# Reading a minibinder interface with holo-[acyl-carrier-protein] synthase

An arginine on a target loop is the landmark of this site, touching both the first and second helices of the starting binder. Around it lie an aromatic patch, an exposed strand and many other basic side chains. The target is a holo-[acyl-carrier-protein] synthase family protein from Christiangramia, possibly a single domain of it, and the binder has 63 residues.

Target sequence: MIGNDIIDLSISLPTNKSEDFRFLKKVFSEEEIVLIKESENPEILLWQLWSMKEAAYKAHQRAFKLPRKLNPIAYRCSLNSDNKSGIVKVDHSRYSTTTEINANYIHSSIDAKEEVFQKIYFNISHSKKDLRRNISAGLSVDESFIKVYKNAEGLPCIHLKKEDKILPISLSHHGNFTAFIIPLINS

Starting binder: MKQYEDFTPFQKELFDEFLSNWFGIYDVDDEEEGYQEVLKFFTQAVDIFDEDEDILLFVFFFQ

Folding the sequences together gives this model.
Amino acid sequence: MIGNDIIDLSISLPTNKSEDFRFLKKVFSEEEIVLIKESENPEILLWQLWSMKEAAYKAHQRAFKLPRKLNPIAYRCSLNSDNKSGIVKVDHSRYSTTTEINANYIHSSIDAKEEVFQKIYFNISHSKKDLRRNISAGLSVDESFIKVYKNAEGLPCIHLKKEDKILPISLSHHGNFTAFIIPLINS
Amino acid sequence: MKQYEDFTPFQKELFDEFLSNWFGIYDVDDEEEGYQEVLKFFTQAVDIFDEDEDILLFVFFFQ
Repeated sequence: MIGNDIIDLSISLPTNKSEDFRFLKKVFSEEEIVLIKESENPEILLWQLWSMKEAAYKAHQRAFKLPRKLNPIAYRCSLNSDNKSGIVKVDHSRYSTTTEINANYIHSSIDAKEEVFQKIYFNISHSKKDLRRNISAGLSVDESFIKVYKNAEGLPCIHLKKEDKILPISLSHHGNFTAFIIPLINS
Repeated sequence: MKQYEDFTPFQKELFDEFLSNWFGIYDVDDEEEGYQEVLKFFTQAVDIFDEDEDILLFVFFFQ
């Protein structure tokens, strides 16, 4: 299952949400709050765990065709000692995650069994044209014939009109960044 | 279900931005259906978070 989340640190870091205990209690478990508070950089770890929850939610919704629901505390995160690989548990499911952190963004993704095309790009305008151009380049298809939509279950999909082919897509936008993952094996 | 008129002025600004981003990402065949889907999602965020500032953080991450 695919899932990803991108966080623009220029937006998230100034919020100082690691010091907001009312926010922390709504989003994170007691174990997660301890991890955040004991971290060398609590604000970075907070947003890492948030991005892991969002990536896992997207994969879990797709796996079980779940309706859209905001319940971040139900997604329980743990990190390995490298602070880059982790696990998110929800219901009876477990999702392995990988997080990339740099000065500009945090990006978490669900570890895929199949081969994927993944891209992160800088997009000030969030235009439809930029998204379709980047998909077109990755899949070698005509950008004018790409439809990006949500299916009947509310899951993001691509319709390649010339190829008459439907692919799943995991999308994330935050601030000036867009990230997407497309599996290269047919859904 | 809340309607647009039920939101505070700040919540209306957030809703308008989220709606614009949604229609800026997805190809929507039925604009009224797309509007109702966004309204349903935004209502959940408003119901969960007491502070309008927290709604802003959540809405932009959850797509």

All structures and outcomes here come from computation, and no affinity has been measured. Each step edits the running best, initially the starting binder, and is compared with it.

## The central helix contacts and the adjoining loops

Step 1 combines N to E at position 21 with F to S at position 60. N21, in helix 1, has no stable target partner, and F60, in helix 3, only grazes target H173. The pair is expected to enhance affinity, and both edits carry forward. E21 hydrogen bonds to H173, while S60 hydrogen bonds to target D5 and E54. Better polar pairing is a plausible reason, but this step cannot separate the edits.

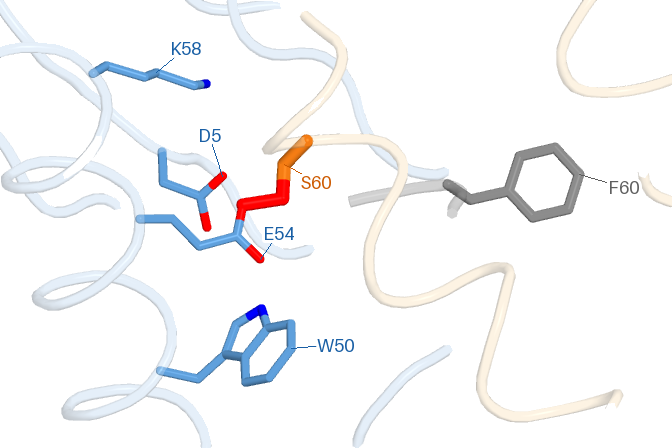
F to S at position 60, with the old binder laid onto the new pose: old side chain gray, new one orange, and target D5, W50, E54 and K58 blue. The close-ups each come from a single predicted structure, whose polar contacts are dashed; only those that persist from model to model count as bonds in the text.

Step 2 is Q to L at position 44, in helix 2. The glutamine hydrogen bonds to the backbone of target R68 and L70 and rests against L70. Predicted affinity is about unchanged, so Q44 stays. Leucine gives up the hydrogen bonds but still touches L70, and nonpolar packing may make up the difference.

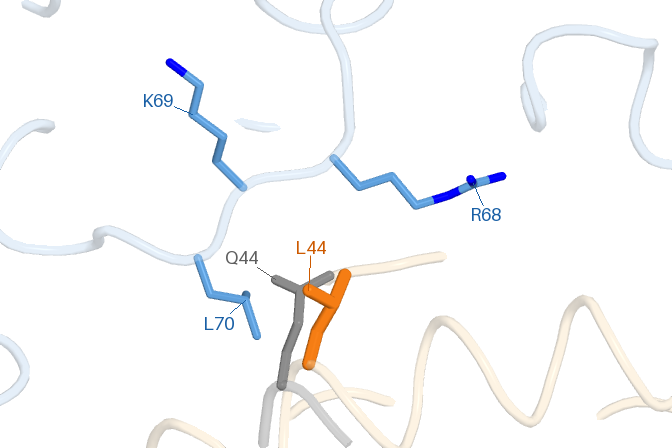
Q to L at position 44, beside target R68, K69 and L70.

Step 3 changes D to V at position 27, in the loop after helix 1. D27 forms salt bridges with target K128 and R132, lies against K147 and hydrogen bonds to the V148 backbone. The edit is expected to reduce affinity sharply and is dropped. The variant cannot be placed reliably on the target, so its contacts are unknown. Losing the negative charge beside these basic residues is a likely cause.

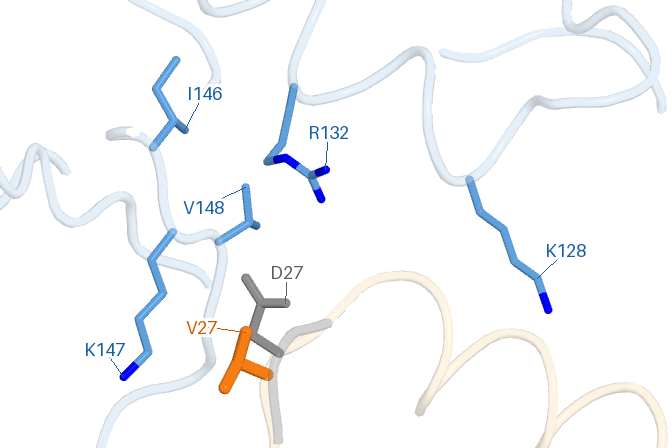
D to V at position 27, with target K128, R132, K147 and V148.

Step 4 makes the edit F to S at position 41, where the helix 2 phenylalanine leans on target R68 and L70. This is expected to enhance affinity greatly, and S41 joins the running best. Serine hydrogen bonds to R68, and binder Q44, F49 and F58 gain contacts with target K69, K26 and F23, respectively. A smaller side chain may let the helix settle more comfortably against the target loop.

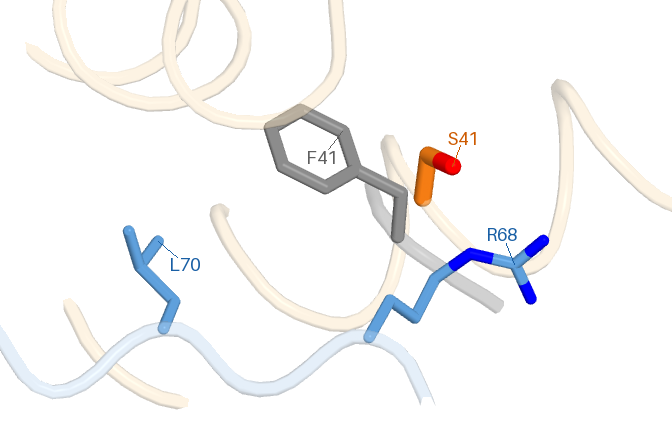
F to S at position 41, next to target R68 and L70.

## The target strands and the binder's third helix

Step 5 pairs D to E at position 27 with S to Y at position 41. D27 bridges target K128 and R132, and S41 hydrogen bonds to target R68. Together the edits are expected to reduce affinity by a wide margin, and neither is kept. E27 retains the K147 contact and backbone pairing with V148 but loses the salt bridges, while Y41 both hydrogen bonds to R68 and lies against it. The longer acid may fit poorly, the returning ring may crowd the loop, or both.

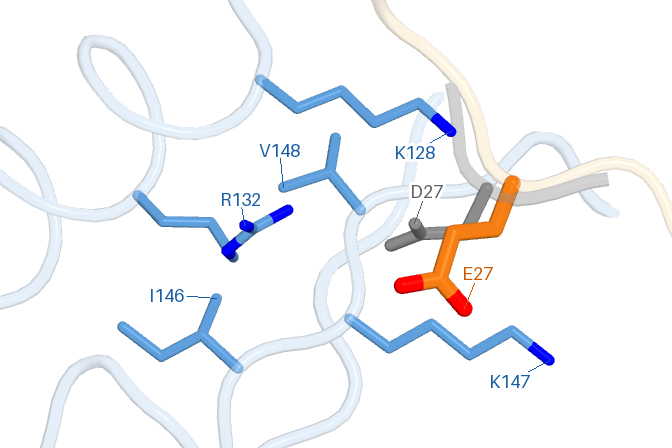
D to E at position 27, near target K128, R132, K147 and V148.

Step 6 tries Q to S at position 63, the binder's C terminus. Q63 hydrogen bonds to target S172 and H173 and sits against the histidine. The shorter residue is expected to reduce affinity, so glutamine remains. S63 only brushes its surroundings, and binder F61 loses its backbone hydrogen bond to target E54. Serine is probably too small to keep this end seated.

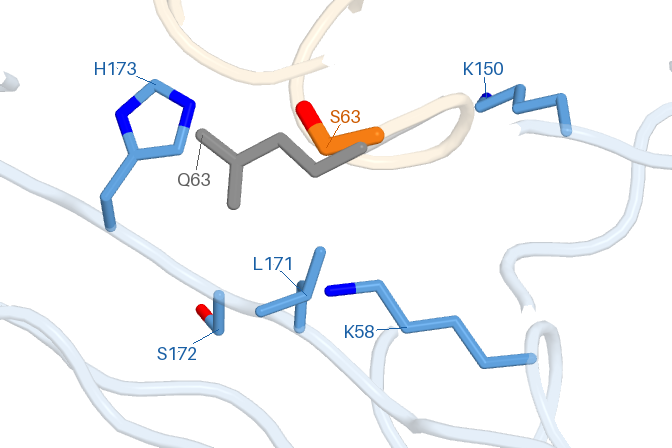
Q to S at position 63, among target K58, K150, L171, S172 and H173.

Step 7 is D to G at position 27, replacing the aspartate that engages target K128, R132, K147 and V148. Predicted affinity falls steeply, and the running best stands. Glycine makes only glancing contact with K128. Since both glycine and valine fare badly, the missing carboxylate seems a better explanation than crowding alone.

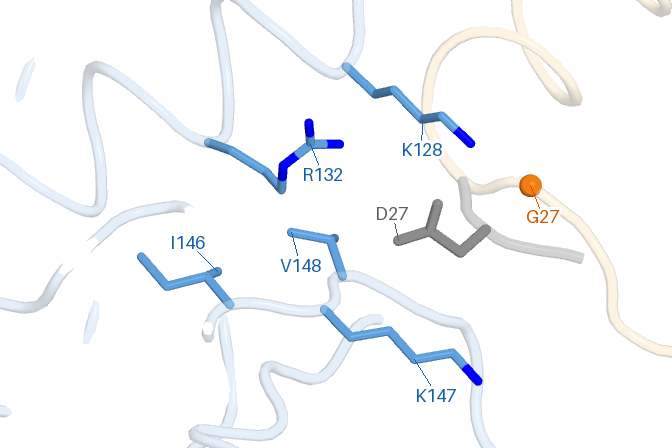
D to G at position 27, with target K128, R132, K147 and V148.

Step 8 changes Y to F at position 26, a loop residue lying across target V148, Y149, K150 and P156. Removing the hydroxyl is expected to reduce affinity, and tyrosine is retained. Phenylalanine keeps all those partners and adds target L171, so the contacts do not explain the result.

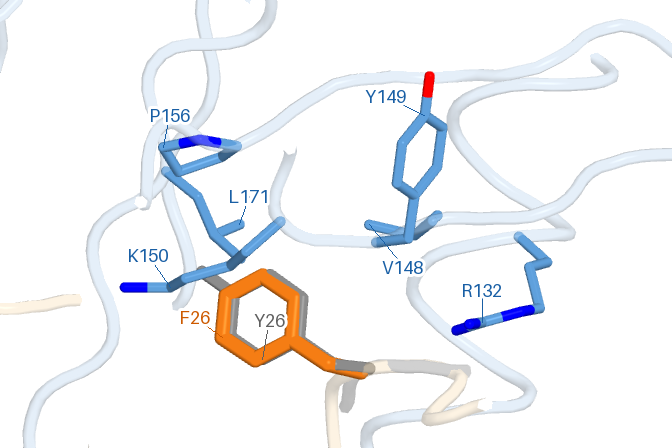
Y to F at position 26, against target V148, Y149, K150, P156 and L171.

Step 9 introduces E to L at position 53, in helix 3, where the glutamate forms a salt bridge with target K17. The edit is expected to reduce affinity substantially and is set aside. Leucine finds no lasting partner, and binder Q44 loses touch with target K69. This exposed spot apparently benefits from charge pairing and offers a nonpolar side chain little in exchange.

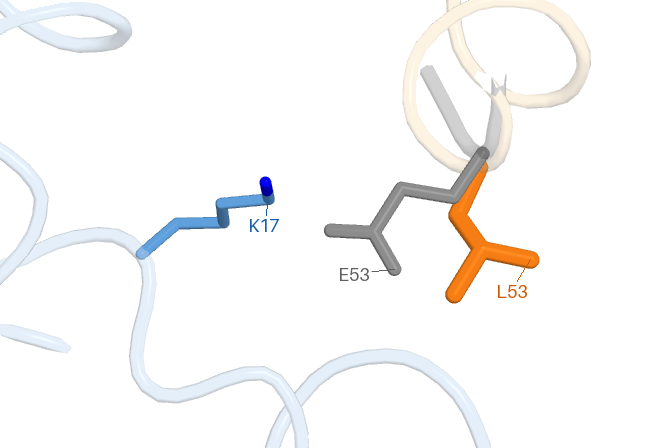
E to L at position 53, beside target K17.

Step 10 is F to D at position 62. This helix 3 ring nestles among target Y57, R68, K69 and L70, while its backbone hydrogen bonds to K150. A large drop in affinity is predicted, so F62 stays. The aspartate lies instead by target L171, S172 and H173, hydrogen bonding to the histidine, and binder S60 loses its bond to target E54. The new polar contacts probably cannot repay the loss of aromatic packing.

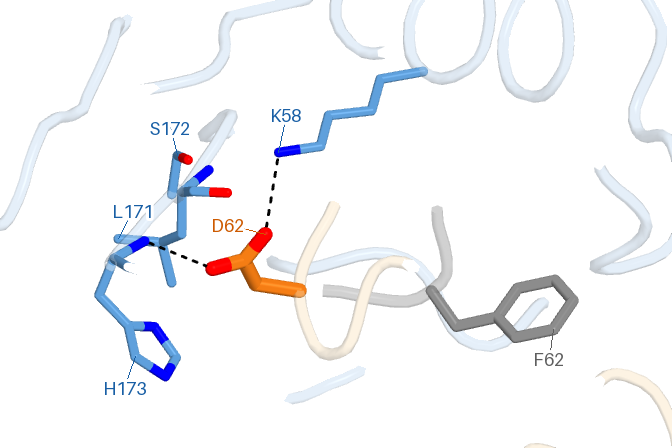
F to D at position 62, with the old binder laid onto the new pose, near target K58, L171, S172 and H173.

Step 11 tests Q to F at position 63, replacing the amide that hydrogen bonds to target S172 and H173. Affinity is expected to stay about level, and the edit is not carried forward. F63 loses those bonds, but its backbone hydrogen bonds to target K150. Read alongside the serine variant, this suggests that side-chain size may matter more here than those particular bonds.

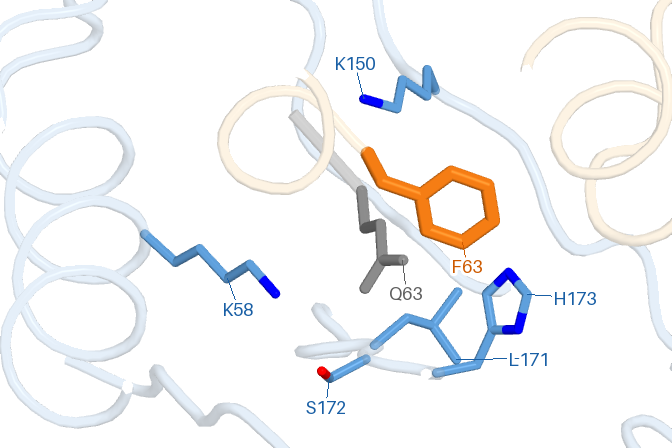
Q to F at position 63, with target K150, L171, S172 and H173.

## Helix 2 and the arginine loop

Step 12 changes Q to D at position 44. Here the glutamine touches target K69 and L70 and hydrogen bonds to the backbone of R68 and L70. Aspartate is expected to reduce affinity and is rejected. It scarcely reaches R68, despite their opposite charges. Because leucine is tolerated, the likely problem is a short, charged side chain that cannot pack against the loop.

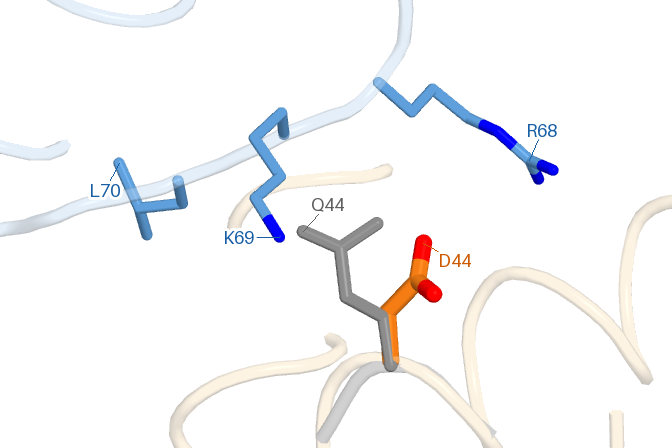
Q to D at position 44, alongside target R68, K69 and L70.

Step 13 reverses a charge with K to E at position 40, where the lysine makes only faint contact with target R68. The reversal is expected to enhance affinity and becomes part of the running best. E40 forms a salt bridge with R68, and binder E37 now rests against that arginine too. Turning a likely repulsion into an attraction would account for the gain.

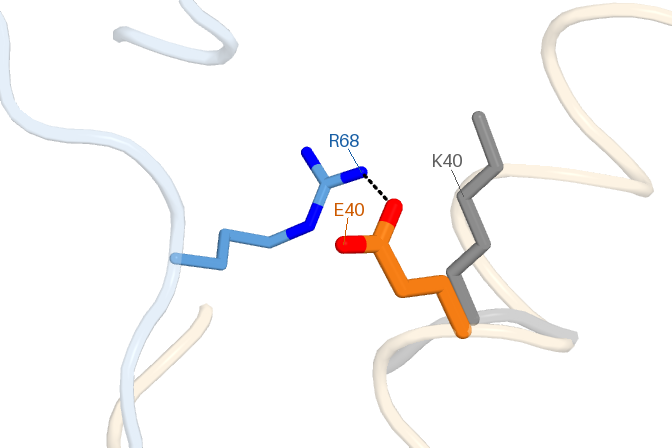
K to E at position 40, facing target R68.

Step 14 is E to K at position 37, a helical turn away, where the glutamate lies against target R68 and forms a salt bridge with it. This edit is expected to reduce affinity severely, so E37 is kept. Lysine still touches R68 and hydrogen bonds to the backbone of target N151, but the salt bridge is gone. As at position 40, a positive charge beside the arginine appears costly.

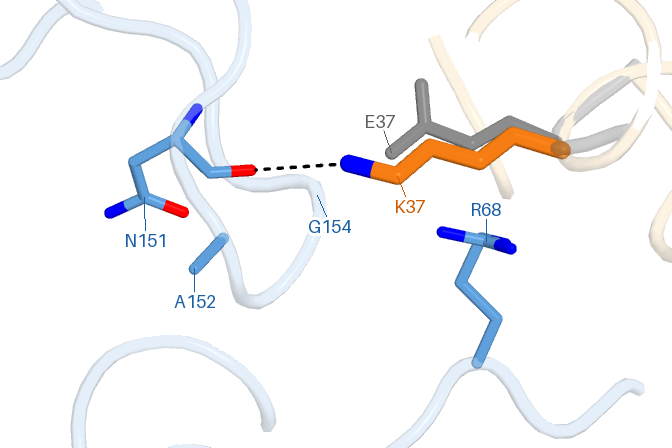
E to K at position 37, with target R68, N151, A152 and G154.

## From the end of helix 2 into helix 3

Step 15 makes the edit F to A at position 49, a loop residue whose ring touches target K26. Trimming it is expected to enhance affinity, and A49 enters the running best. Alanine has no persistent target contact, though neighbouring binder I48 gains one with target P72. Removing bulk may help I48 settle, but the contacts explain this result only in part.

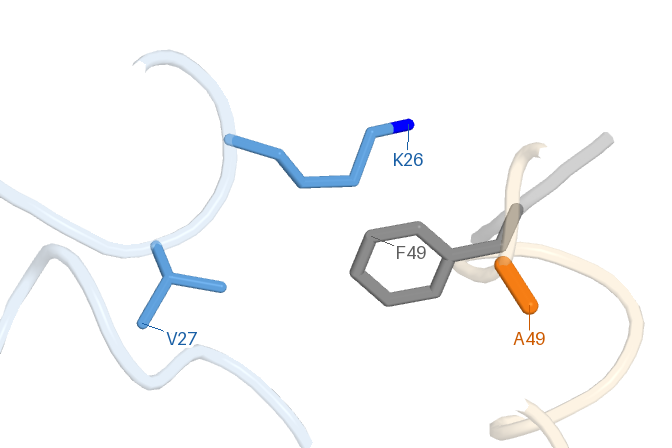
F to A at position 49, near target K26 and V27.

Step 16 tries Q to M at position 44, where glutamine still hydrogen bonds to the target loop's backbone and rests on L70. Little change in affinity is expected, and Q44 remains. Methionine lies against target R68, while binder F58 regains contact with target P72. As with leucine, packing by an uncharged side chain seems able to stand in for the hydrogen bonds.

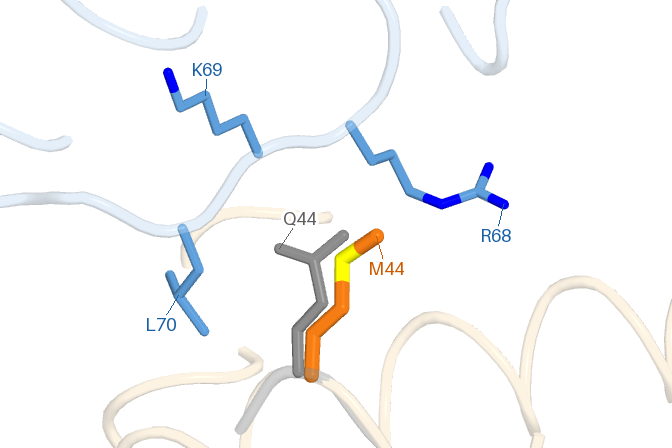
Q to M at position 44, beside target R68, K69 and L70.

Step 17 changes D to V at position 50, a loop aspartate that forms salt bridges with target R22 and K26. Predicted affinity holds roughly steady, leaving the running best as it is. Valine touches both residues without pairing their charges, and binder I48 loses a backbone hydrogen bond to K26. Contact with the hydrocarbon stems of arginine and lysine may compensate, or the bridges may be worth little in water.

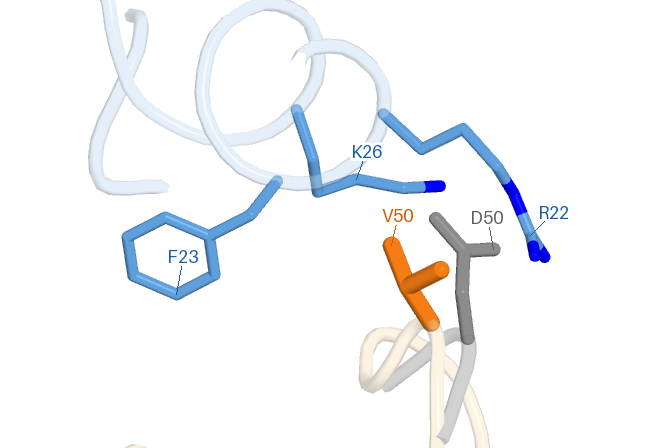
D to V at position 50, with target R22, F23 and K26.

Step 18 is S to G at position 60, where serine hydrogen bonds to target E54. The edit is expected to leave affinity much the same, and serine stays. Glycine only skims target E54 and K58, so the hydroxyl looks dispensable. The gain in step 1 may therefore owe more to removing the phenylalanine, to adding E21, or to both.

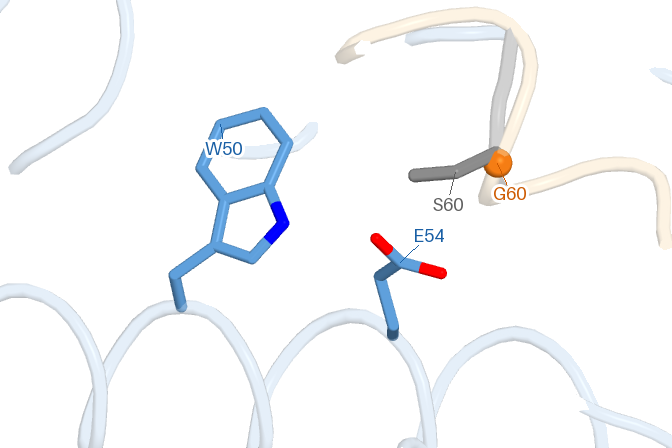
S to G at position 60, next to target W50 and E54.

## The interface as a whole

The overall best is the design from step 15. It carries N to E at position 21, K to E at position 40, F to S at position 41, F to A at position 49 and F to S at position 60. Its complex is modelled with confidence, and together these edits are expected to enhance affinity greatly over the start.

Final binder: MKQYEDFTPFQKELFDEFLSEWFGIYDVDDEEEGYQEVLESFTQAVDIADEDEDILLFVSFFQ

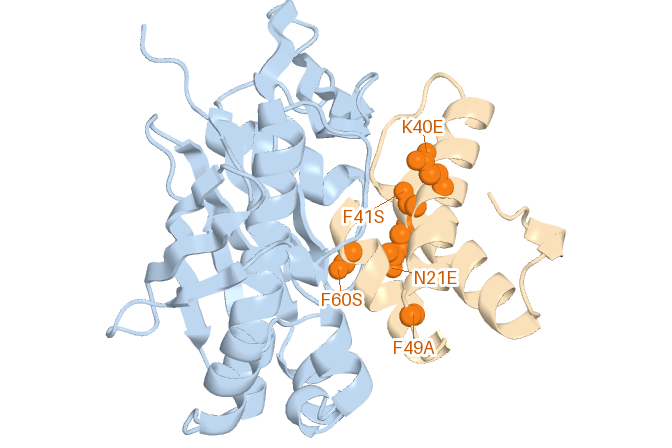
The whole final complex, with the target pale blue, the binder pale orange and side chains that differ from the start as orange spheres.

The predictions favor well-placed acids on the binder: aspartate at position 27 for target K128 and R132, and glutamates at positions 37 and 40 for target R68. They also strongly prefer glutamate to leucine at position 53, although its bridge to target K17 is not seen in the final model. The acid at position 50 is replaceable.

For packing, they favor tyrosine at position 26 along the target strand and phenylalanine at position 62 by target Y57 and L70. Binder L57, F58 and F61 cover the patch around target W50, but no step tests them. Position 44 accepts glutamine, leucine or methionine, and position 63 accepts glutamine or phenylalanine. Small residues suit positions 41 and 49, and serine and glycine serve about equally at position 60.

What the predictions disfavor is lysine facing target R68, phenylalanine at position 41 or 49, aspartate at position 44 or 62, serine at position 63, and loss of the binder's Y26 hydroxyl or D27 carboxylate.